Student: The target is a TetR family transcriptional regulator from Actinomycetota: MLSVVPSTIRPRSTTPSPRRSGPTSRRVGLQPTDVVDAALAIVSADGADALSMRRLAADLGVTTTTIYWHVGNREQLVVAVVERMAERLGRAAVTGREPQQRVHSAAVNIWRSASRHRNVTALASSIGATTLLELPLEVALLAELEQAGVRGAAARDALATVLACVAGFLVTAWRPPEERPDGLRPSQIWATVDDPRIPRATVRAVSGSVDLDRLAERALLAVVVEHLGATAERKGGGR

The starting minibinder is: SEKAREFDEALALFREFLAALLKSGSLDSPEVRKAFADFAKALYSFKKKYPPDSDYYSEMIPYLDYFNRQLERFFEN

Computed backbone of the complex, before any changes:
């Protein structure tokens, strides 16, 4: 149970300051964040297995000893990479003037994080830190829900529904055709439909590809509208 | 294959959970709680039987596991 309570990676919050004074003073211009950012780039592009102390040193033009001075061992580096990505995700702007627009913007940020950073998500999962990775965006969504008057159990339900919706889009949208037992795509089946209740243009549209980002963002809007509307109807929860 | 079928069964349970949650609107619903438990059990069984490798399933499991862990806190006894 590496849940929030033990946070047995807890030494992560005690990132040693001494490293900065040692290696940094002998390597003008190389910052601890430069090392972690280079590692994040490797993971993002090539996956966790591509990250090694030797590759990182080679990419930065330094020795592996220098890398160890900045970040410690590989396990400590991995924690730092996840924390760095969480920090970047936490900078995502929430936009919109109206509460509904802002809540939707915060929910869309969760979708974009999950859909764009699969390699870092896999890395975080490998060390039991996926909650850490997304926590800043979940907190931002809860803050916007609070501003919209959605709190307590209602905010919990809204957050859970957003997370479930995001997961549903990610899992169902990414199945490659070669992994399907029958080898048929839904589009091939739809191409045979000839029903007079449905215009041919509609059948062609259904048979074609979809803009997954657009659909996910629209589905999340519907979730947001429903949960904000439900709270307004209660009258007692209108903060 | 058997792996593909078992993964699809876990996905079907996830879809049932999502449908129950959307219909009820509440994590307190016994139907939602049971559907989540069924999904979580199926995901755990799949992960235990099929360790990660370099296929489609290994790319998807971290997302399902992430969301499962985010949601499970709402269903702890």
């Amino acid at each position: 149970m590496l849940s929030v309570v033990p946070s047995t990676i807890r030494p992560r919050s005690t990132t040693p300051s001494p490293r900065r004074s040692g290696p940094t003073s002998r390597r003008v211009g190389l910052q601890p964040t430069d090392v972690v950012d280079a590692a994040l780039a490797i993971v993002s592009a090539d996956g966790a297995d591509a990250l090694s102390m030797r590759r990182l040193a080679a990419d930065l033009g330094v020795t592996t000893t220098t890398i160890y001075w900045h970040v410690g061992n590989r396990e400590q580096l991995v924690v730092a990479v996840v924390e760095r990505m969480a920090e970047r995700l936490g900078r995502a702007a929430v936009t919109g003037r109206e509460p509904q627009q802002r809540v939707h913007s915060a929910a869309v940020n969760i979708w974009r994080s999950a859909s764009r950073h699969r390699n870092v998500t896999a890395l975080a999962s490998s060390i039991g830190a996926t909650t850490l990775l997304e926590l800043p965006l979940e907190v931002a969504l809860l803050a916007e829900l609070e501003q919209a008057g959605v709190r307590g159990a209602a905010a919990r339900d809204a957050l859970a529904t957003v997370l479930a919706c995001v997961a549903g889009f990610l899992v169902t949208a990414w199945r490659p055709p070669e992994e399907r037992p029958d080898g048929l795509r839904p589009s091939q089946i739809w191409a045979t439909v000839d029903d007079p209740r449905i215009p041919r243009a509609t059948v062609r549209a259904v048979s074609g590809s979809v803009d997954l980002d657009r659909l996910a963002e629209r589905a999340l809007l519907a979730v947001v509208v429903e949960h904000l509307g439900a709270t307004a109807e209660r009258k007692g929860g209108g903060r | 294959s058997e792996k593909a079928r078992e993964f699809d069964e876990a996905l079907a349970l996830f879809r049932e959970f999502l449908a129950a949650l959307l219909k009820s609107g509440s994590l307190d619903s016994p139907e939602v709680r049971k559907a989540f438990a069924d999904f979580a059990k199926a995901l755990y069984s799949f992960k235990k039987k099929y360790p990660p490798d370099s296929d489609y399933y290994s790319e998807m499991i971290p997302y399902l596991d992430y969301f499962n862990r985010q949601l499970e806190r709402f269903f702890e006894n």

All structures and binding effects here, however plausible, are computed rather than measured.

What does Tyr66Phe do in the binder's third helix? Tyr66 lies against the target's Thr130 and Glu134 and hydrogen-bonds to its Glu138.

Tutor: Predicted binding is greatly improved, and this variant becomes the working design. Phe66 gives up the hydrogen bond, keeps the other contacts and adds the target's Thr121. The ring may settle better in this setting, though the contacts hardly explain so large a gain.

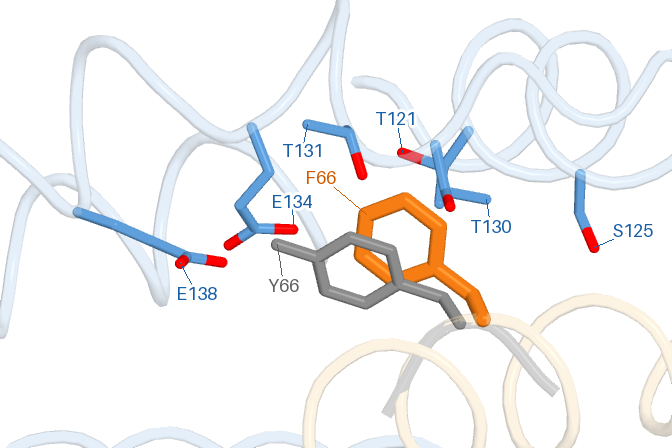
Tyr66Phe, with the old side chain in gray, the new one in orange, and target residues including Thr121, Thr130, Glu134 and Glu138 in blue. These views use one predicted model apiece and draw its polar contacts as dashes; only those that persist from model to model count as bonds in the text.

Student: What about Leu18Lys, Leu22Ala and Leu71Ile together? Leu18 touches the target's Ala164 and Cys165, Leu22 grazes its Thr161, Cys165 and Val223, and Leu71 meets its Ala160.

Tutor: That variant ranks far worse, and the binder cannot be placed reliably. Putting charged lysine against a largely nonpolar surface is a plausible cause, but the other substitutions may contribute.

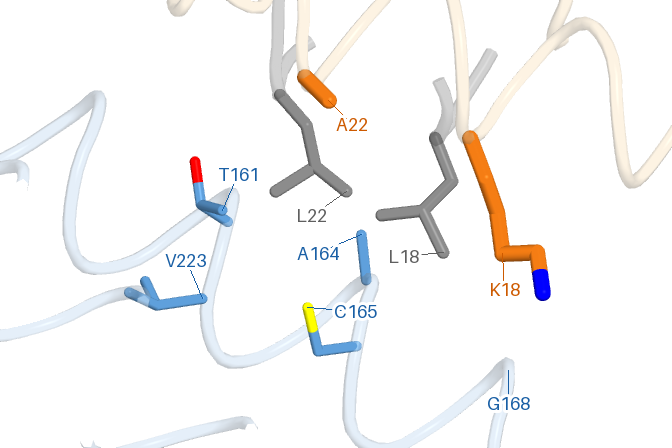
Leu18Lys and Leu22Ala, overlaid on the earlier design's pose, near the target's Thr161, Ala164 and Cys165.

Student: And Asp8Met? In the first helix, Asp8 forms a salt bridge with the target's Arg175.

Tutor: It is predicted to be strongly deleterious, leaving no dependable model of the complex. Methionine cannot pair with arginine, so a negative charge may be useful near this part of the target, whether or not that particular bridge is essential.

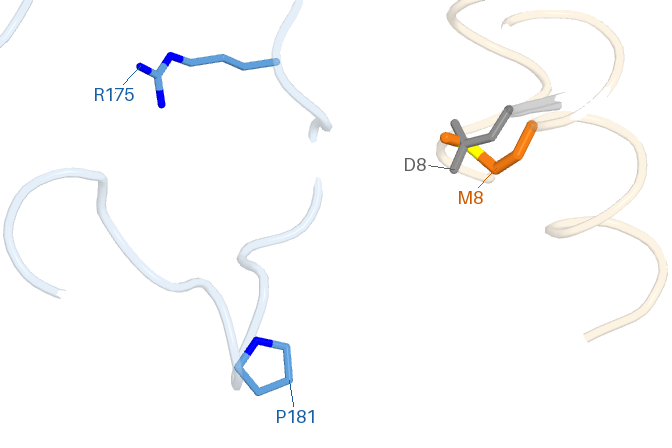
Asp8Met beside the target's Arg175 and Pro181.

Student: How do Leu21Tyr, Leu64Gln and Arg73Thr fare? Leu21 contacts the target's Thr161, Leu64 rests on its Val171, and Arg73 pairs with its Glu138.

Tutor: Together they are expected to reduce affinity sharply, and the binding arrangement becomes uncertain. Added bulk, a polar group against valine and a lost charge pair could each be responsible.

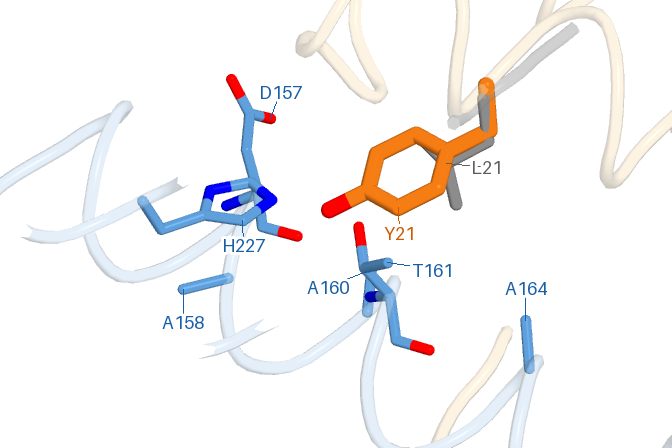
Leu21Tyr, overlaid on the earlier design's pose, near the target's Asp157, Ala160, Thr161 and Ala164.

Student: What happens with Leu71Phe, where the leucine touches the target's Ala160?

Tutor: The variant ranks better and is carried forward. Phe71 spans the target's Ala160, Leu163 and Ala164, whose small alanines probably leave room for a ring. The binder's first helix also changes partners: Phe14 trades the target's Ala164 and Gly168 for Val171, Leu18 gains Ala167, and Leu21 gains Ala160. Binder Asp8 loses its bridge to the target's Arg175, so that pairing is evidently dispensable here.

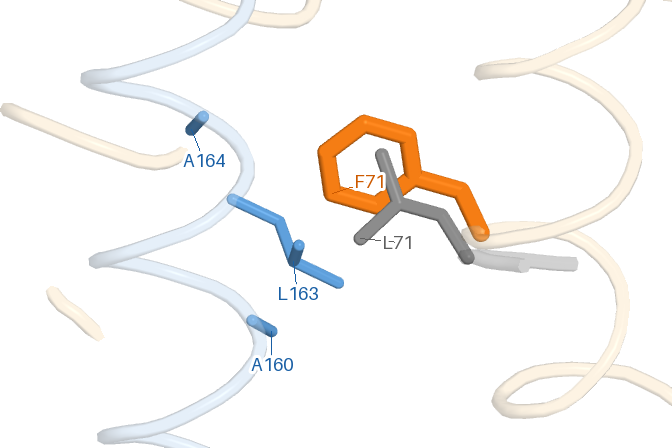
Leu71Phe with the target's Ala160, Leu163 and Ala164.

Student: Consider Leu11Ile with Phe67Leu. Leu11 meets the target's Val171, and Phe67 covers its Val166, Ala167 and Leu170.

Tutor: This pair is predicted to bind much more weakly. Ile11 still reaches the target's Val171, but Leu67 retains only Ala167. That suggests leucine is too small to cover this hydrophobic patch, although the two substitutions are not separated.

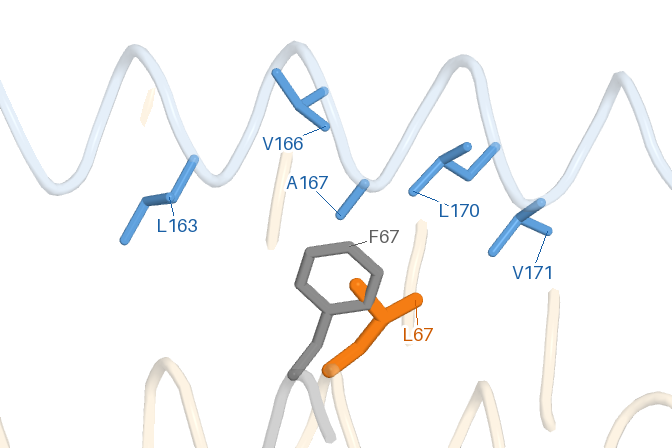
Phe67Leu among the target's Val166, Ala167 and Leu170.

Student: What of Tyr63Thr with Phe66Tyr? Tyr63 leans on the target's Arg118 and Thr121, and Phe66 on its Thr121, Thr130 and Glu134.

Tutor: Predicted binding is essentially unchanged, so the working design stays. Thr63 makes no lasting contact with the target, while Tyr66 keeps the ring's contacts and hydrogen-bonds to the target's Glu134. Unless the effects cancel, position 63 needs no ring, and a hydroxyl at 66 is now tolerated.

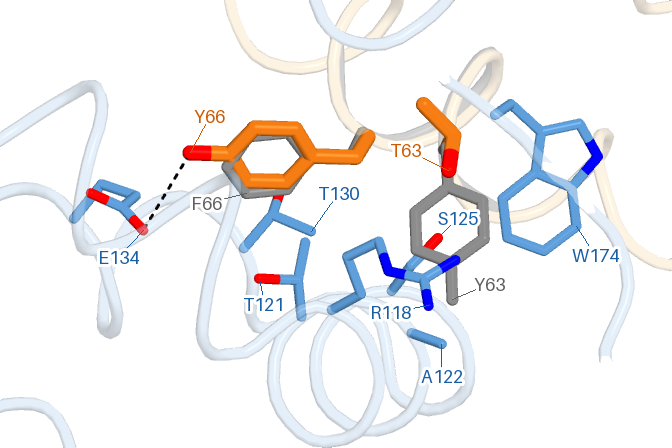
Tyr63Thr and Phe66Tyr near the target's Arg118, Thr121, Thr130 and Glu134.

Student: Suppose Tyr63Ile is combined with Phe74Leu. Tyr63 still meets the target's Arg118 and Thr121, while Phe74 touches its Arg156, Leu159, Ala160 and Leu163.

Tutor: The combination is predicted to be beneficial, and both substitutions enter the working design. Ile63 only brushes the target's Arg118 and Leu170, and Leu74 keeps its Leu159 and Ala160. Elsewhere, binder Ser26 hydrogen-bonds to the target's Asp157, Phe67 reaches its Leu163, and Gln70 loses a hydrogen bond to its Glu138. Smaller side chains may let their neighbors seat better, but neither substitution can be credited alone.

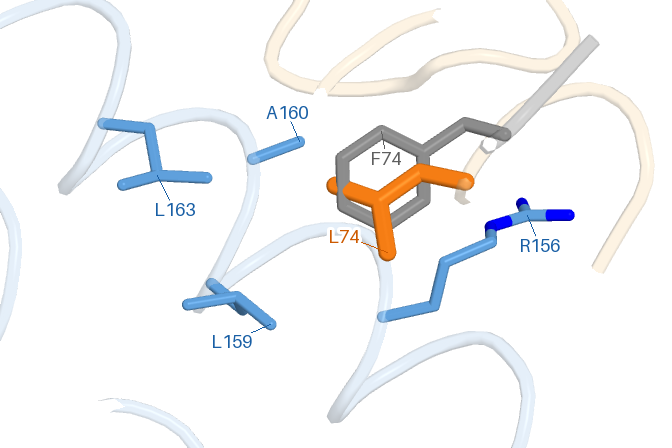
Phe74Leu with the target's Arg156, Leu159, Ala160 and Leu163.

Student: How about Glu31Arg, Pro62Thr and Arg69Gln? Glu31, in the second helix, has no consistent target partner. Pro62 touches the target's Ala122, and Arg69 skims its Gly128, Thr130 and Thr131.

Tutor: These are expected to enhance affinity, and all three are kept. Arg31 also has no stable partner. Thr62 stays against the target's Ala122 and makes a backbone hydrogen bond to its Ser125. Gln69 nestles against the target's Gly128 and Thr130, hydrogen-bonding to Thr130 and to the backbone of both Ser125 and Thr130.

An amide can donate and accept hydrogen bonds, which probably suits this polar edge, though the gain belongs to the trio. Binder Asp8 also pairs with the target's Arg180, and Tyr56 exchanges its Pro176 and Pro177 for Arg175 and Arg180.

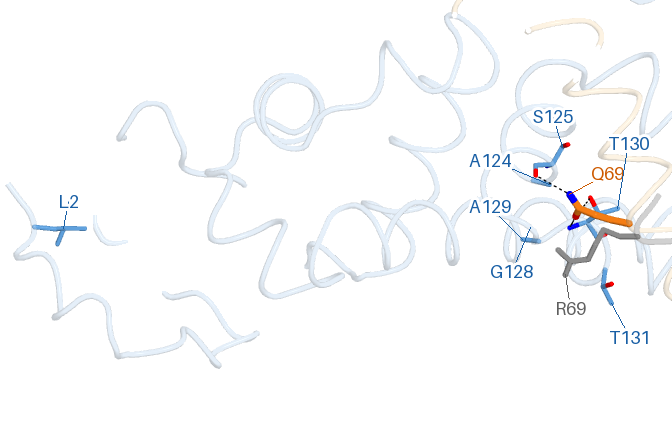
Arg69Gln beside the target's Ser125, Gly128, Thr130 and Thr131.

Student: What does Gln70Tyr do? In this design, Gln70 contacts the target's Thr130 and Leu163 and again hydrogen-bonds to its Glu138.

Tutor: Predicted binding is greatly reduced. Tyr70 keeps the hydrogen bond and touches the target's Glu134, Glu138 and Leu163, but leaves Thr130, while binder Leu74 loses the target's Leu159. A rigid ring may fit this spot less well than flexible glutamine.

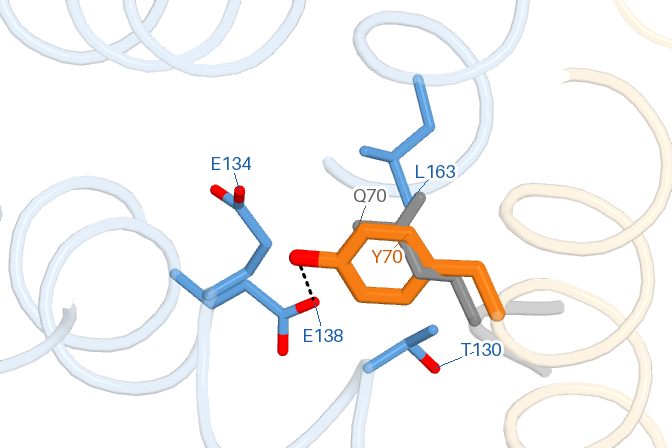
Gln70Tyr among the target's Thr130, Glu134, Glu138 and Leu163.

Student: And Leu21Ala, Gln70Phe and Phe71Leu together? Leu21 touches the target's Ala160, Thr161 and Ala164, Gln70 its Thr130, Leu163 and Glu138, and Phe71 its Ala160, Leu163 and Ala164.

Tutor: They rank far worse, with no trustworthy placement of the binder. The variant thins the hydrophobic cover over the target's alanines, undoes the favorable Leu71Phe and puts a nonpolar ring near glutamate. Any of these might hurt.

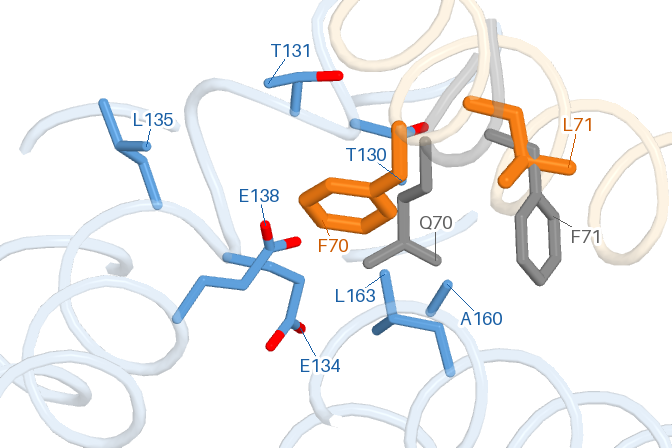
Gln70Phe and Phe71Leu near the target's Thr130, Glu138, Ala160 and Leu163.

Student: What about Phe14Thr, Tyr57Phe and Phe71Lys? Phe14 lies on the target's Ala167 and Val171, Tyr57 on its Arg180 and Pro181, and Phe71 on its Ala160, Leu163 and Ala164.

Tutor: Much weaker binding is predicted, and the model settles on no clear arrangement. Replacing two rings on a hydrophobic face with polar or charged groups is the likely problem. The effect of Tyr57Phe cannot be read from this.

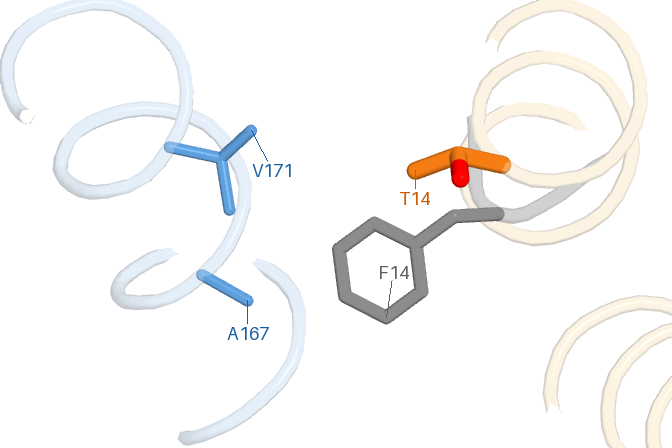
Phe14Thr, overlaid on the earlier design's pose, with the target's Ala167 and Val171.

Student: Take Ser26Tyr with Gln70His. Ser26, in a loop, now only grazes the target's Asp157, while Gln70 still meets its Thr130, Leu163 and Glu138.

Tutor: The pair is predicted to be highly deleterious. Tyr26 remains at the fringe. His70 keeps glutamine's partners and adds the target's Thr131 and Glu134. However, binder Arg73 loses its hydrogen bond to the target's Thr131, Leu21 loses Thr161, and Glu59 switches its salt bridge from Arg175 to Arg118. A ring at 70 may again disturb the fit, though Tyr26 could share the blame.

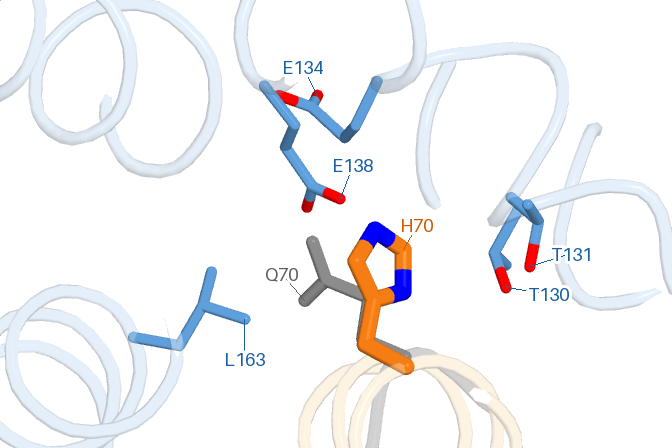
Gln70His among the target's Thr130, Thr131, Glu134, Glu138 and Leu163.

Student: How does Glu59Trp fare? Glu59 lies against the target's Arg175, forms a salt bridge with it, and makes a backbone hydrogen bond to its Trp174.

Tutor: It ranks far worse. Trp59 touches the target's Arg118 and Arg175, but both polar interactions disappear, and binder Asp8 and Tyr56 lose the target's Arg180. This arginine-rich region appears to favor a carboxylate over a large neutral ring.

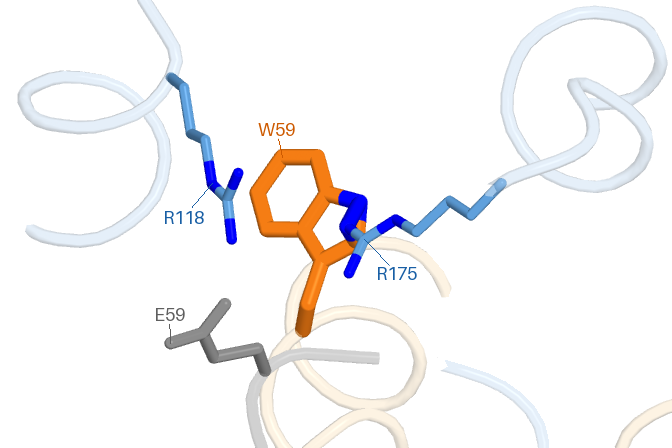
Glu59Trp with the target's Arg118 and Arg175.

Student: What about Phe66Tyr by itself? Phe66 now contacts the target's Thr121, Ser125, Thr130 and Glu134, with a backbone hydrogen bond to Ser125.

Tutor: It is predicted to be neutral, and Phe66 stays. Tyr66 keeps all those contacts and adds a hydrogen bond to the target's Glu134, which may only repay the cost of taking the hydroxyl out of water. The earlier advantage of phenylalanine seems to depend on the surrounding design.

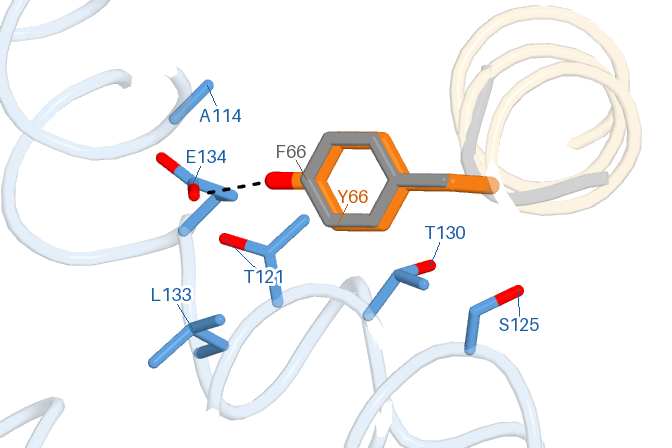
Phe66Tyr near the target's Thr121, Ser125, Thr130 and Glu134.

Student: And if Leu22Phe accompanies Phe66Tyr? Leu22 touches the target's Thr161 and Ala164, and Phe66 has the partners just described.

Tutor: The variant ranks about the same and is not adopted. Tyr66 again bonds to the target's Glu134. Phe22 adds the target's Cys165, but binder Leu21 loses its contact with the target's Thr161, so the larger ring may simply redistribute the packing.

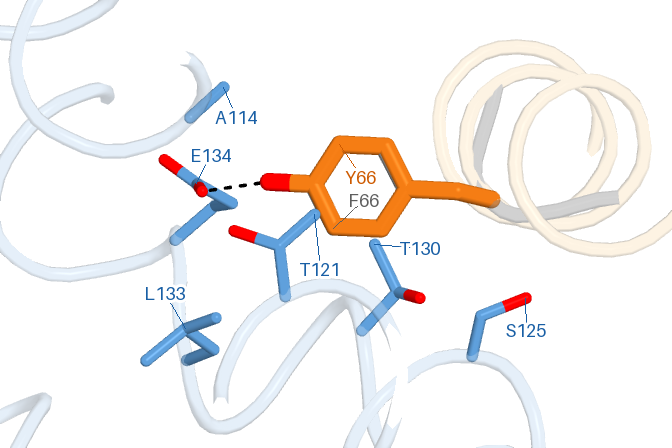
Phe66Tyr with the target's Thr121, Ser125, Thr130 and Glu134.

Student: What does Asp28Tyr do? This loop aspartate forms a salt bridge with the target's Arg156.

Tutor: It is expected to reduce affinity substantially. Tyr28 lies against the target's Arg156 and hydrogen-bonds to it, while binder Leu21 loses the target's Thr161. A neutral hydrogen bond is probably a poor replacement for the charge pair.

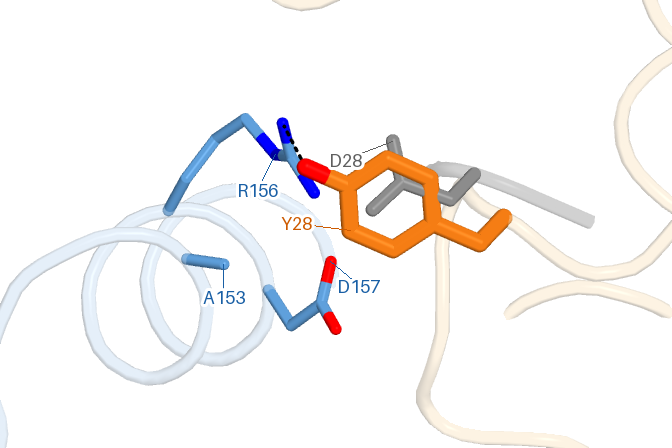
Asp28Tyr beside the target's Ala153, Arg156 and Asp157.

Student: Which design ranks best overall?

Tutor: It is the one carrying Glu31Arg, Pro62Thr, Tyr63Ile, Tyr66Phe, Arg69Gln, Leu71Phe and Phe74Leu. It ranks far better than the start, and its interface is predicted with confidence: SEKAREFDEALALFREFLAALLKSGSLDSPRVRKAFADFAKALYSFKKKYPPDSDYYSEMITILDFFNQQFERLFEN

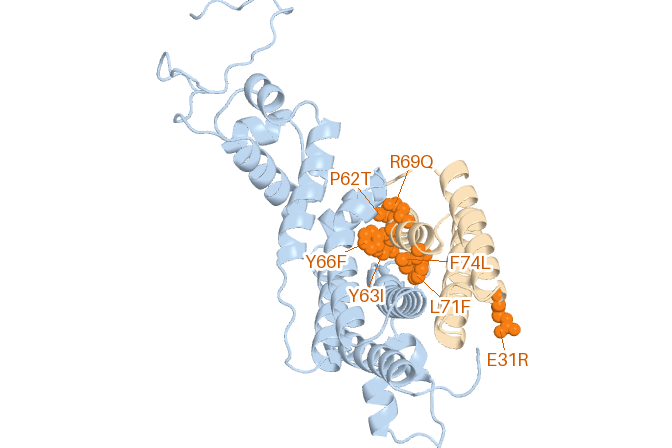
The final complex, with the target in pale blue, the binder in pale orange and side chains that differ from the start as orange spheres.

Student: So what does this target want from a binder?

Tutor: The predictions favor hydrophobic cover along the target helix running from Leu159 to Val171. Binder Phe14, Phe67 and Phe71 supply rings, supported by leucines at 18, 21, 22, 64 and 74, with the clearest evidence for Phe71. Position 66 takes either phenylalanine or tyrosine in the later designs, while 63 and 74 do well with aliphatic side chains.

Around that core, the predictions favor acidic binder residues at 8, 28 and 59, facing the target's Arg180, Arg156 and Arg175, respectively. Along the target's polar stretch from Ser125 to Glu138, they favor binder Gln70 and are compatible with Thr62, Gln69 and Arg73, which are varied only in combinations.

They argue against neutral replacements for those acids, a ring at 70 and, less directly, small or polar side chains in the core. Extra contacts alone do not ensure tighter predicted binding.